Mutating a minibinder against a MarR family regulator

The starting design is a 74-residue minibinder that lays two helices against a MarR family transcriptional regulator from Enterobacteriaceae.

Target sequence: MMNYLTELPFVDIFDAKNNNAFFWRVNNPLDYKCGEKNAQEFVRFVENYPFMNNSNVLYRIACDMSDSGLIKSESARGFFNTLDTFLTPKSSEVTKTRSRVRRTVSNVALDIGVTSLKLLNFLALLGWVDNATVQPNNEAIEEGVLRRNSKSPFGFIFTDKGERLIKSKYKALDK

Starting design: SELLPARRRFMRRFVRLIRALMSGEAEVALDDDDDVLLDVSDEQAVEDFFEMFQAASRFLNRRLLAEERRRRRQ

Backbone model:
């Protein structure tokens, strides 16, 4: 992880032995184009090292911007505007009408009227998913309430039984 | 090379929320399907999203790494 992070010009590795780094060190915090360039470097990094936990790197960048008081700076604005452009799906990659056919976390959460995150936390409280990995527990699979599905965002979907049970349990809890 | 569609969607939701927070917008659509808007003033909903983002990132990265290793052995 540490060797690859040196390719990001805005990451400051101040203690390589303990993997300690600051993820937003910039000389020109008011420069929008500096932010754009740094976003392009991050995109190249994600493309070159897909095995890295790049979502966590992005999270650390935002946290360190905030800790520096730079989250509303022009360089931060340039960074996230450019990333938004990169992350916008190309038309050939979007199959959004098909996602509503499955009992995904998003679709079931919509039916209940809660966020996907609130539903995931509830699944963790019920012991249907592991809180640390967000993976279905074997018991949930064996009881037939969740089914593995590699195409869904979290790697599982509800079965018909699971959807009915979760709606009943949530209604009883969140009146 | 190609970004895993699930990872792209997940990271985009994070970026959209951060941009909404930066601009002071009251609501943000985190999903391209536009089914539900996140109320940016709902501090618990925003905090719940960040917690879920951290938890799920390990899962997506682990699956991507396993798929890359399988591809290299072929």
């Amino acid at each position: 992880m540490m060797n690859y992070l040196t390719e990001l010009p805005f990451v400051d590795i101040f203690d390589a032995k303990n993997n300690n780094a600051f993820f937003w060190r910039v000389n020109n915090p008011l420069d929008y184009k500096c932010g754009e360039k740094n976003a392009q470097e991050f995109v190249r990094f994600v493309e070159n090292y897909p095995f890295m936990n790049n979502s966590n790197v992005l999270y650390r960048i935002a946290c360190d911007m905030s800790d520096s008081g730079l989250i509303k700076s022009e360089s931060a604005r340039g960074f996230f505007n450019t990333l938004d452009t990169f992350l916008t799906p190309k038309s050939s990659e979007v199959t959004k009408t098909r996602s509503r056919v499955r009992r995904t976390v998003s679709n079931v959460a919509l039916d209940i009227g809660v966020t996907s995150l609130k539903l995931l936390n509830f699944l963790a409280l019920l012991g249907w998913v592991d809180n640390a990995t967000v993976q279905p527990n074997n018991e949930a699979i064996e009881e037939g309430v969740l089914r593995r599905n590699s195409k869904s965002p979290f790697g599982f979907i509800f079965t018909d039984k699971g959807e009915r049970l979760i709606k009943s349990k949530y209604k009883a809890l969140d009146k | 090379s190609e970004l895993l569609p699930a990872r792209r969607r997940f990271m985009r939701r994070f970026v959209r929320l951060i941009r909404a927070l930066m601009s002071g917008e009251a609501e943000v659509a985190l999903d391209d399907d536009d089914d539900v808007l996140l109320d940016v003033s709902d501090e618990q909903a925003v905090e719940d999203f960040f917690e879920m983002f951290q938890a799920a990132s390990r899962f997506l990265n682990r699956r991507l790494l396993a798929e890359e290793r399988r591809r290299r052995r072929q």

On the binder's first helix, Met11, Phe14, Val15, Ile18 and Met22 cover a largely hydrophobic surface that includes the target's Leu58, Tyr59, Phe80 and Leu87, while binder Arg7, Arg8, Arg12 and Arg19 add hydrogen bonds. The second helix rests against target residues including Ser55, Tyr59 and Phe154.

All structures and binding outcomes here come from computation, and none has been measured. Each round makes one mutation in the parent sequence, the best binder so far.

What does aspartate in place of Met52 do on the second helix? Predicted binding is essentially unchanged. Methionine lies against the target's Leu117, Leu120 and Phe154. In a shifted pose, aspartate still touches Phe154 and hydrogen bonds to target Ser106 and Ser116, which may offset the lost hydrophobic contact.

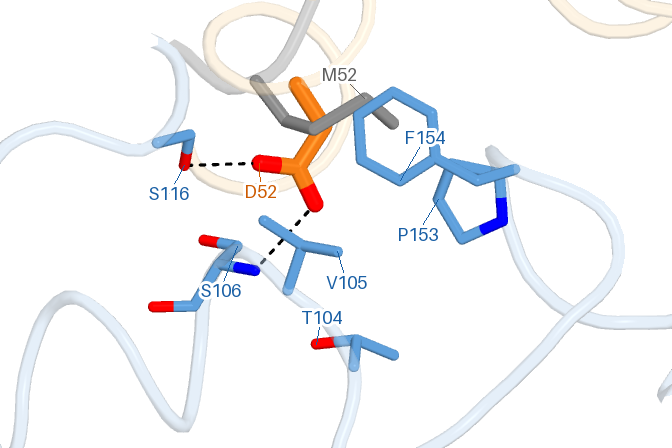
Aspartate (orange) in place of binder Met52 (gray), with target residues in blue, including Ser106, Ser116 and Phe154. Throughout, dashed lines are the polar contacts of just the one model drawn; the discussion ignores those that don't recur across predictions.

How does the first helix take arginine in place of Phe14? Computed binding goes down sharply. The phenyl ring sits against the target's Leu58, Tyr59 and Ala62, whereas the mutant cannot be placed reliably. Burying a charge on that patch is probably costly.

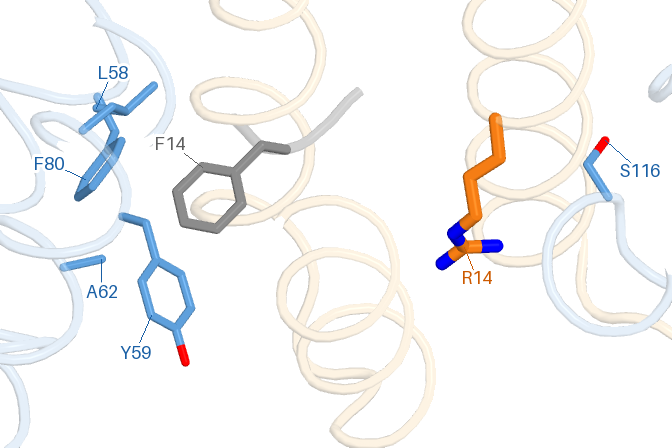
Arginine in place of Phe14, overlaid on the parent pose near target Leu58, Tyr59 and Ala62.

What follows from phenylalanine in place of Leu64, on the second helix? Predicted binding stays about level. The ring keeps leucine's contact with target Pro50 and also reaches Phe51, but the binder shifts and its Arg7 loses a hydrogen bond to the backbone of target Met52. Gain and loss may cancel.

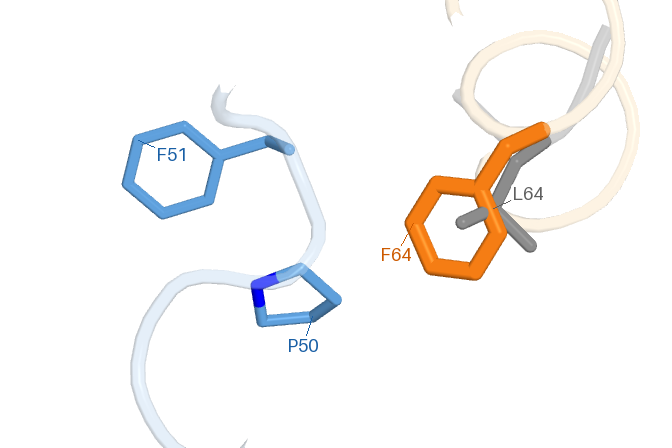
Phenylalanine in place of Leu64, beside target Pro50 and Phe51.

What happens with tyrosine in place of Met11, on the first helix? Predicted binding is reduced. Methionine fits among the target's Phe42, Ser55, Leu58 and Leu87, and with tyrosine the pose becomes uncertain. A rigid ring with a polar tip may not fit where a flexible chain does.

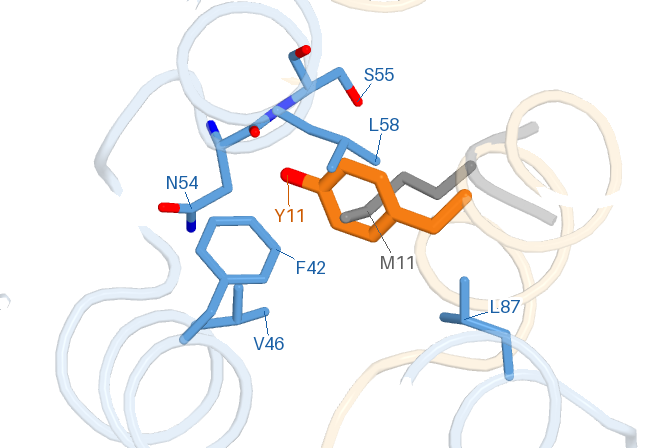
Tyrosine in place of Met11, overlaid on the parent pose among target Phe42, Ser55, Leu58 and Leu87.

How does asparagine in place of Leu38, in the binder's loop, fare? Computed binding goes down. Leucine has no lasting contact with the target, yet the mutant finds no dependable pose. The contacts do not explain this, though leucine might support the binder's own fold.

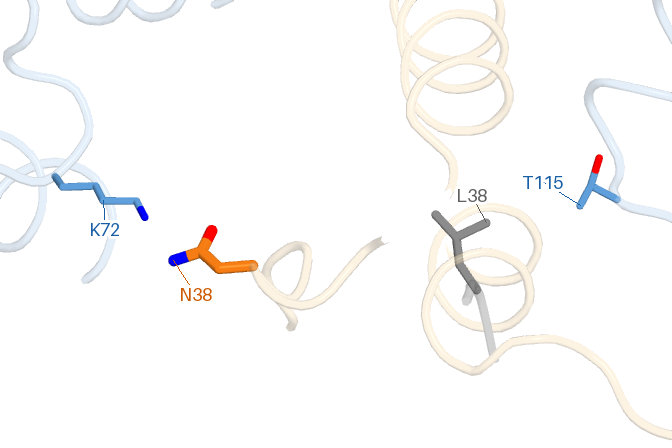
Asparagine in place of Leu38, overlaid on the parent pose near target Lys72 and Thr115.

What comes of reversing a charge on the second helix, with aspartate in place of Arg62? Predicted binding hardly moves. Neither side chain engages the target steadily. As the pose adjusts, binder Arg7 and Phe59 pick up contacts, while binder Arg8 stops packing against target Leu87.

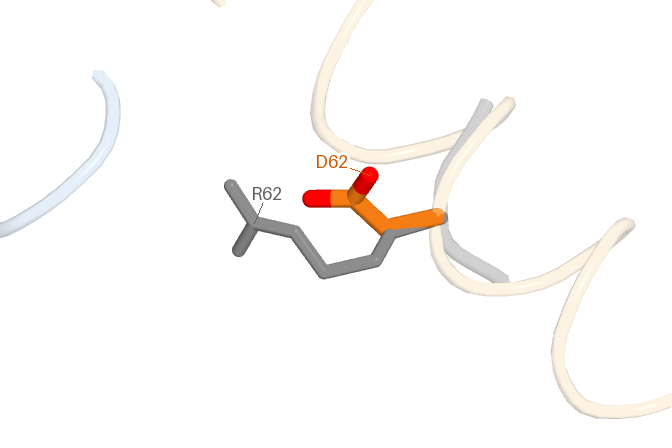
Aspartate in place of Arg62, with no target residue near enough to draw.

What is the effect of isoleucine in place of Phe49, also on the second helix? This round reduces predicted binding. Phenylalanine only grazes target Leu117, and isoleucine loses even that. The binder moves and its Asn61 no longer packs against target Asn53, so the ring may help position the helix.

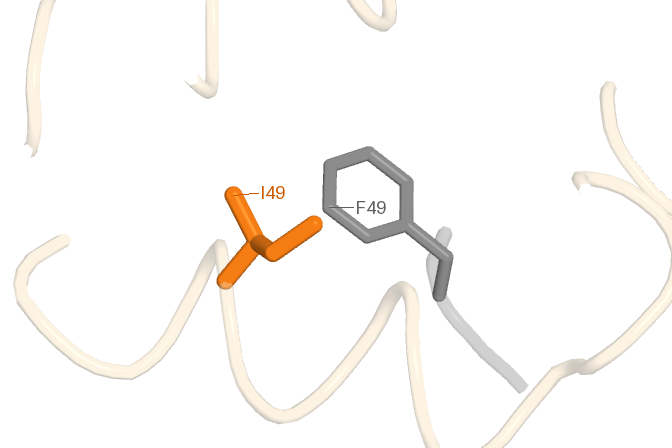
Isoleucine in place of Phe49, with no target residue close by.

How does the design respond to isoleucine in place of Phe14? Computed binding goes down, and no trustworthy pose emerges. Isoleucine is hydrophobic, but it probably cannot span the target's Leu58, Tyr59 and Ala62 as the ring does. Together with the arginine round, this suggests that aromatic shape matters here.

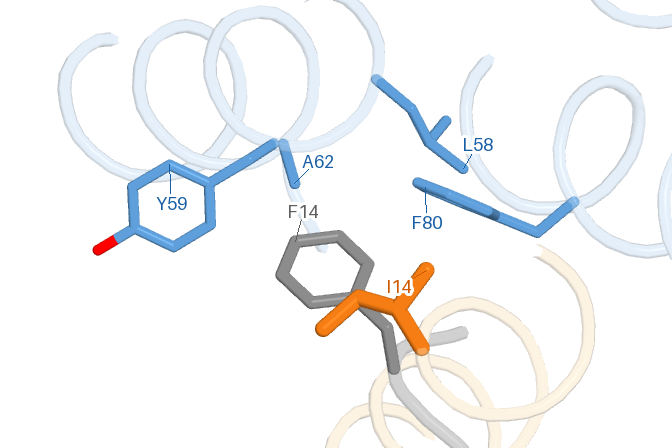
Isoleucine in place of Phe14, with target Leu58, Tyr59, Ala62 and Phe80.

What about phenylalanine in place of Leu3, near the start of the first helix? Predicted binding is much the same. Leucine's contact with target Phe86 disappears and the ring finds no steady partner, while binder Met11 gains contact with target Asn54. The original contact appears dispensable.

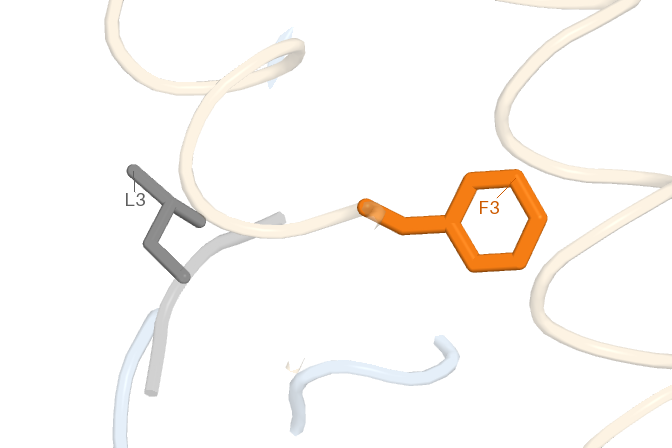
Phenylalanine in place of Leu3, with no target residue in drawing range.

What does asparagine in place of Arg62 bring? It leaves predicted binding about where it was. The position still has no steady partner, although a change of pose lets binder Arg8 hydrogen bond to the backbone of target Leu87. Positive, negative and neutral side chains all fare similarly here.

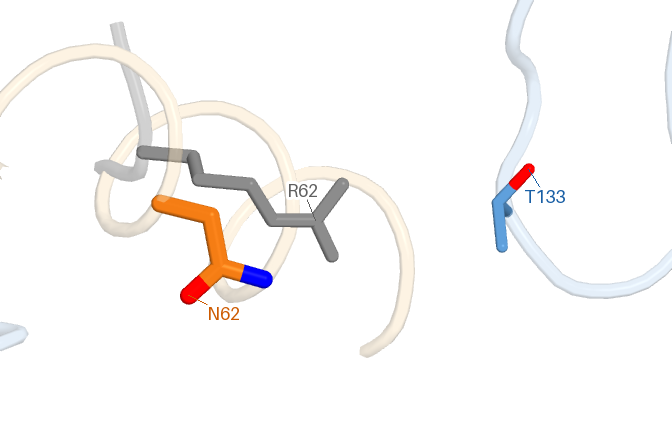
Asparagine in place of Arg62, near target Thr133.

How does tryptophan in place of Met22 play out, late in the first helix? Predicted binding is reduced. Methionine nestles against the target's Ala76, Arg77 and Phe80, but the mutant has no well-defined placement. The double ring may be too bulky for this site.

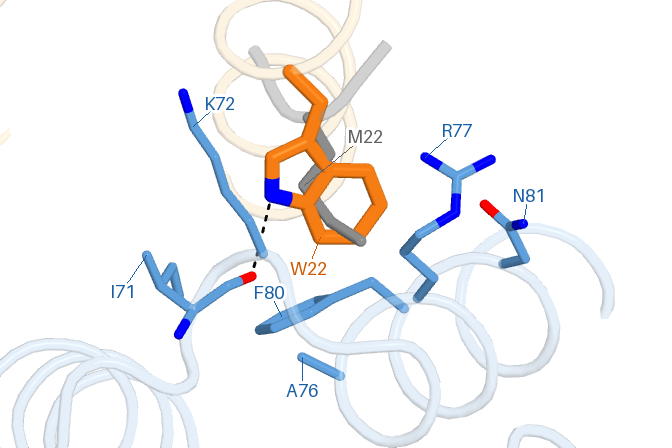
Tryptophan in place of Met22, with target residues including Ala76, Arg77 and Phe80.

And arginine in place of Met22? Computed binding goes down here too, again without a reliable pose. Arginine is longer than methionine and would bring a positive charge close to target Arg77, so size and repulsion could both contribute.

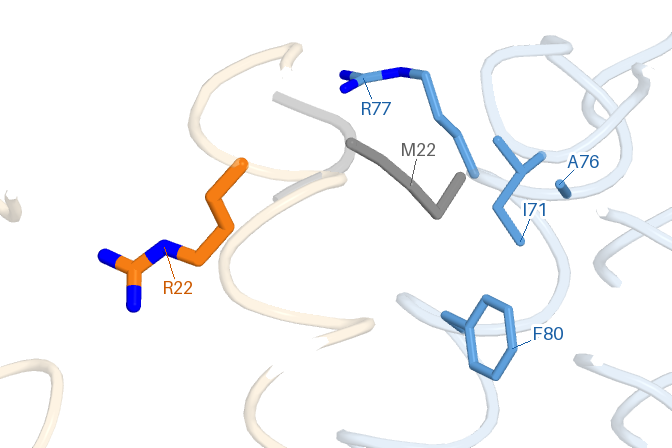
Arginine in place of Met22, with target Ile71, Ala76, Arg77 and Phe80.

What results from alanine in place of Glu25, in the binder's loop? Computed binding goes up, and this mutant becomes the parent sequence. The pose shifts, but neither residue holds a contact with the target, so the cause is unclear. Removing the charge may alter how the loop settles.

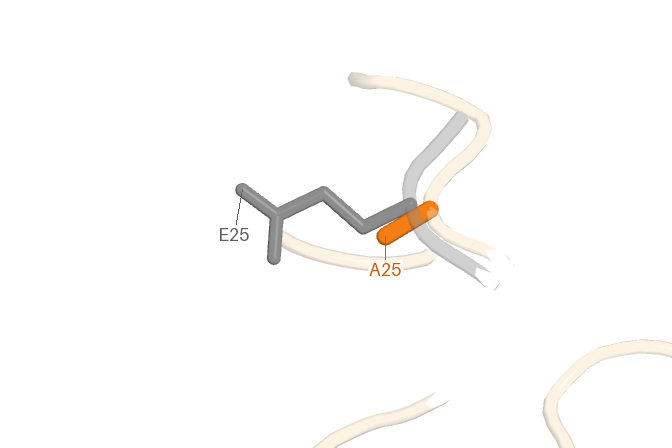
Alanine in place of Glu25, with no target residue near enough to show.

What does threonine in place of Asp35 do in the loop? Predicted binding is reduced relative to the new parent sequence. Aspartate rests against target Arg102, while threonine has no stable contact and the binder moves. An attraction between opposite charges may have been lost.

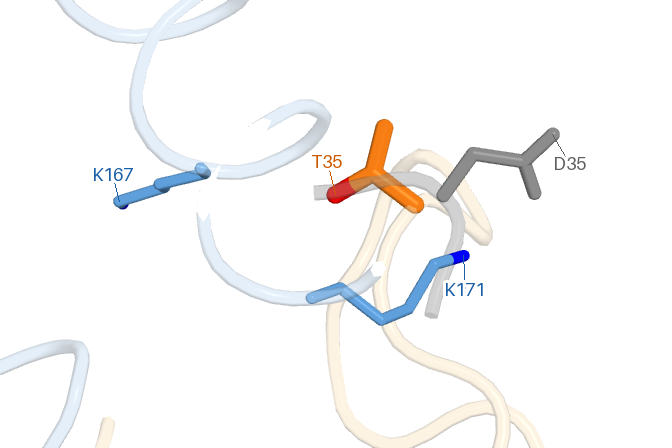
Threonine in place of Asp35, with target Lys167 and Lys171.

How does tyrosine in place of Arg19 fare on the first helix? Computed binding goes down by a large margin. Arginine lies along target Phe80, hydrogen bonds to Asn81 and forms a salt bridge with Asp84. In an altered pose, tyrosine merely brushes target Arg77 and Phe80, and the missing polar interactions probably account for much of the drop.

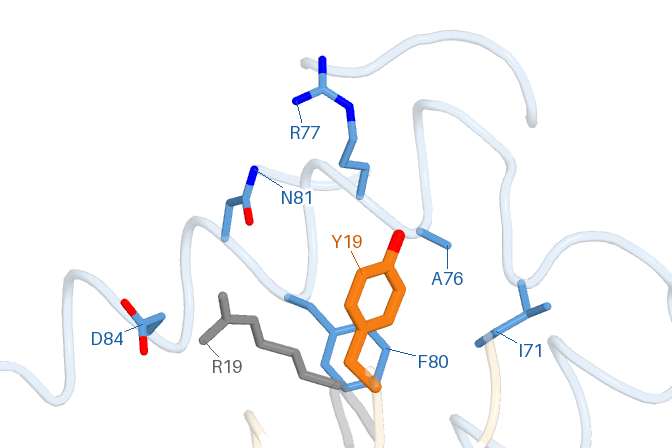
Tyrosine in place of Arg19, with target residues including Arg77, Phe80, Asn81 and Asp84.

What happens with glutamine in place of Met22? Predicted binding is improved, and the mutation joins Ala25 in the parent sequence. Glutamine gives up methionine's packing against target Phe80 but stays against Arg77 and hydrogen bonds to the target backbone at Ile71 and Ala76. Unlike tryptophan or arginine, it is close to methionine in size, which may let its amide reach those groups without crowding. The pose also adjusts, with binder Arg7, Arg8 and Met52 gaining contacts and Val15 leaving target Leu87.

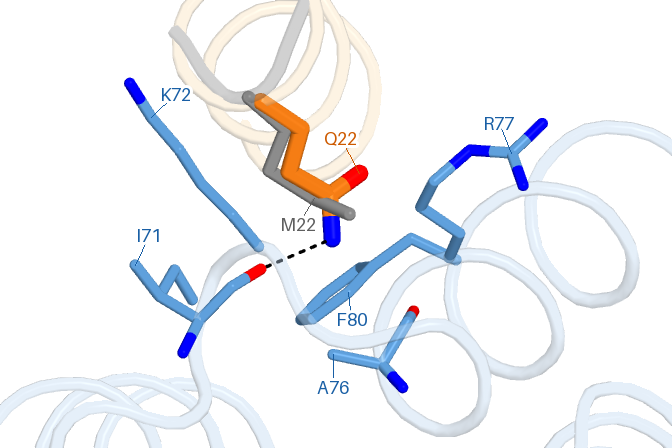
Glutamine in place of Met22, with target residues including Ile71, Ala76 and Arg77.

What follows from alanine in place of Ser23, the next residue along? Predicted binding is greatly reduced. Neither side chain touches the target steadily, but the binder shifts: its Leu4 leaves target Pro50, its Arg7 leaves target Asn54, and its Arg8 loses the hydrogen bond to the backbone of target Leu87. Serine's hydroxyl may stabilize the end of the helix, though direct contacts cannot explain the result.

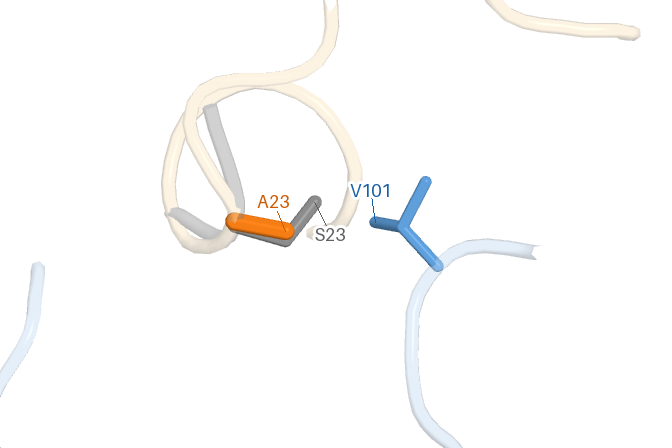
Alanine in place of Ser23, near target Val101.

The best design overall carries alanine in place of Glu25 and glutamine in place of Met22. Its predicted binding is greatly improved over the start, and its interface is modelled with confidence.

Final design: SELLPARRRFMRRFVRLIRALQSGAAEVALDDDDDVLLDVSDEQAVEDFFEMFQAASRFLNRRLLAEERRRRRQ

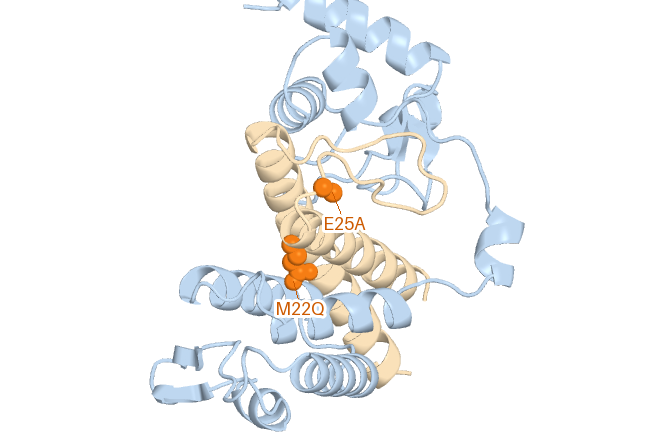
The final complex, with the target pale blue, the binder pale orange, and binder Gln22 and Ala25 as orange spheres.

The predictions favor a binder whose first helix carries most of the interface. At its center, they favor flexible Met11 and aromatic Phe14 around target Leu58, alongside the hydrophobic Val15 and Ile18 on target Phe80. Further along, they favor positively charged Arg19, paired with target Asn81 and Asp84, and a neutral, medium-sized amide at binder position 22 that can bond to the target's backbone. Binder positions 3, 52, 62 and 64 tolerate the mutations tried, and position 25 does better with alanine than with glutamate.

The predictions disfavor a charge or a smaller branched side chain at binder position 14, tyrosine at 11 or 19, and a bulky or positive side chain at 22. They also favor keeping the binder's Ser23, Asp35, Leu38 and Phe49, since the replacements tried lower computed binding even though these residues touch the target little or not at all.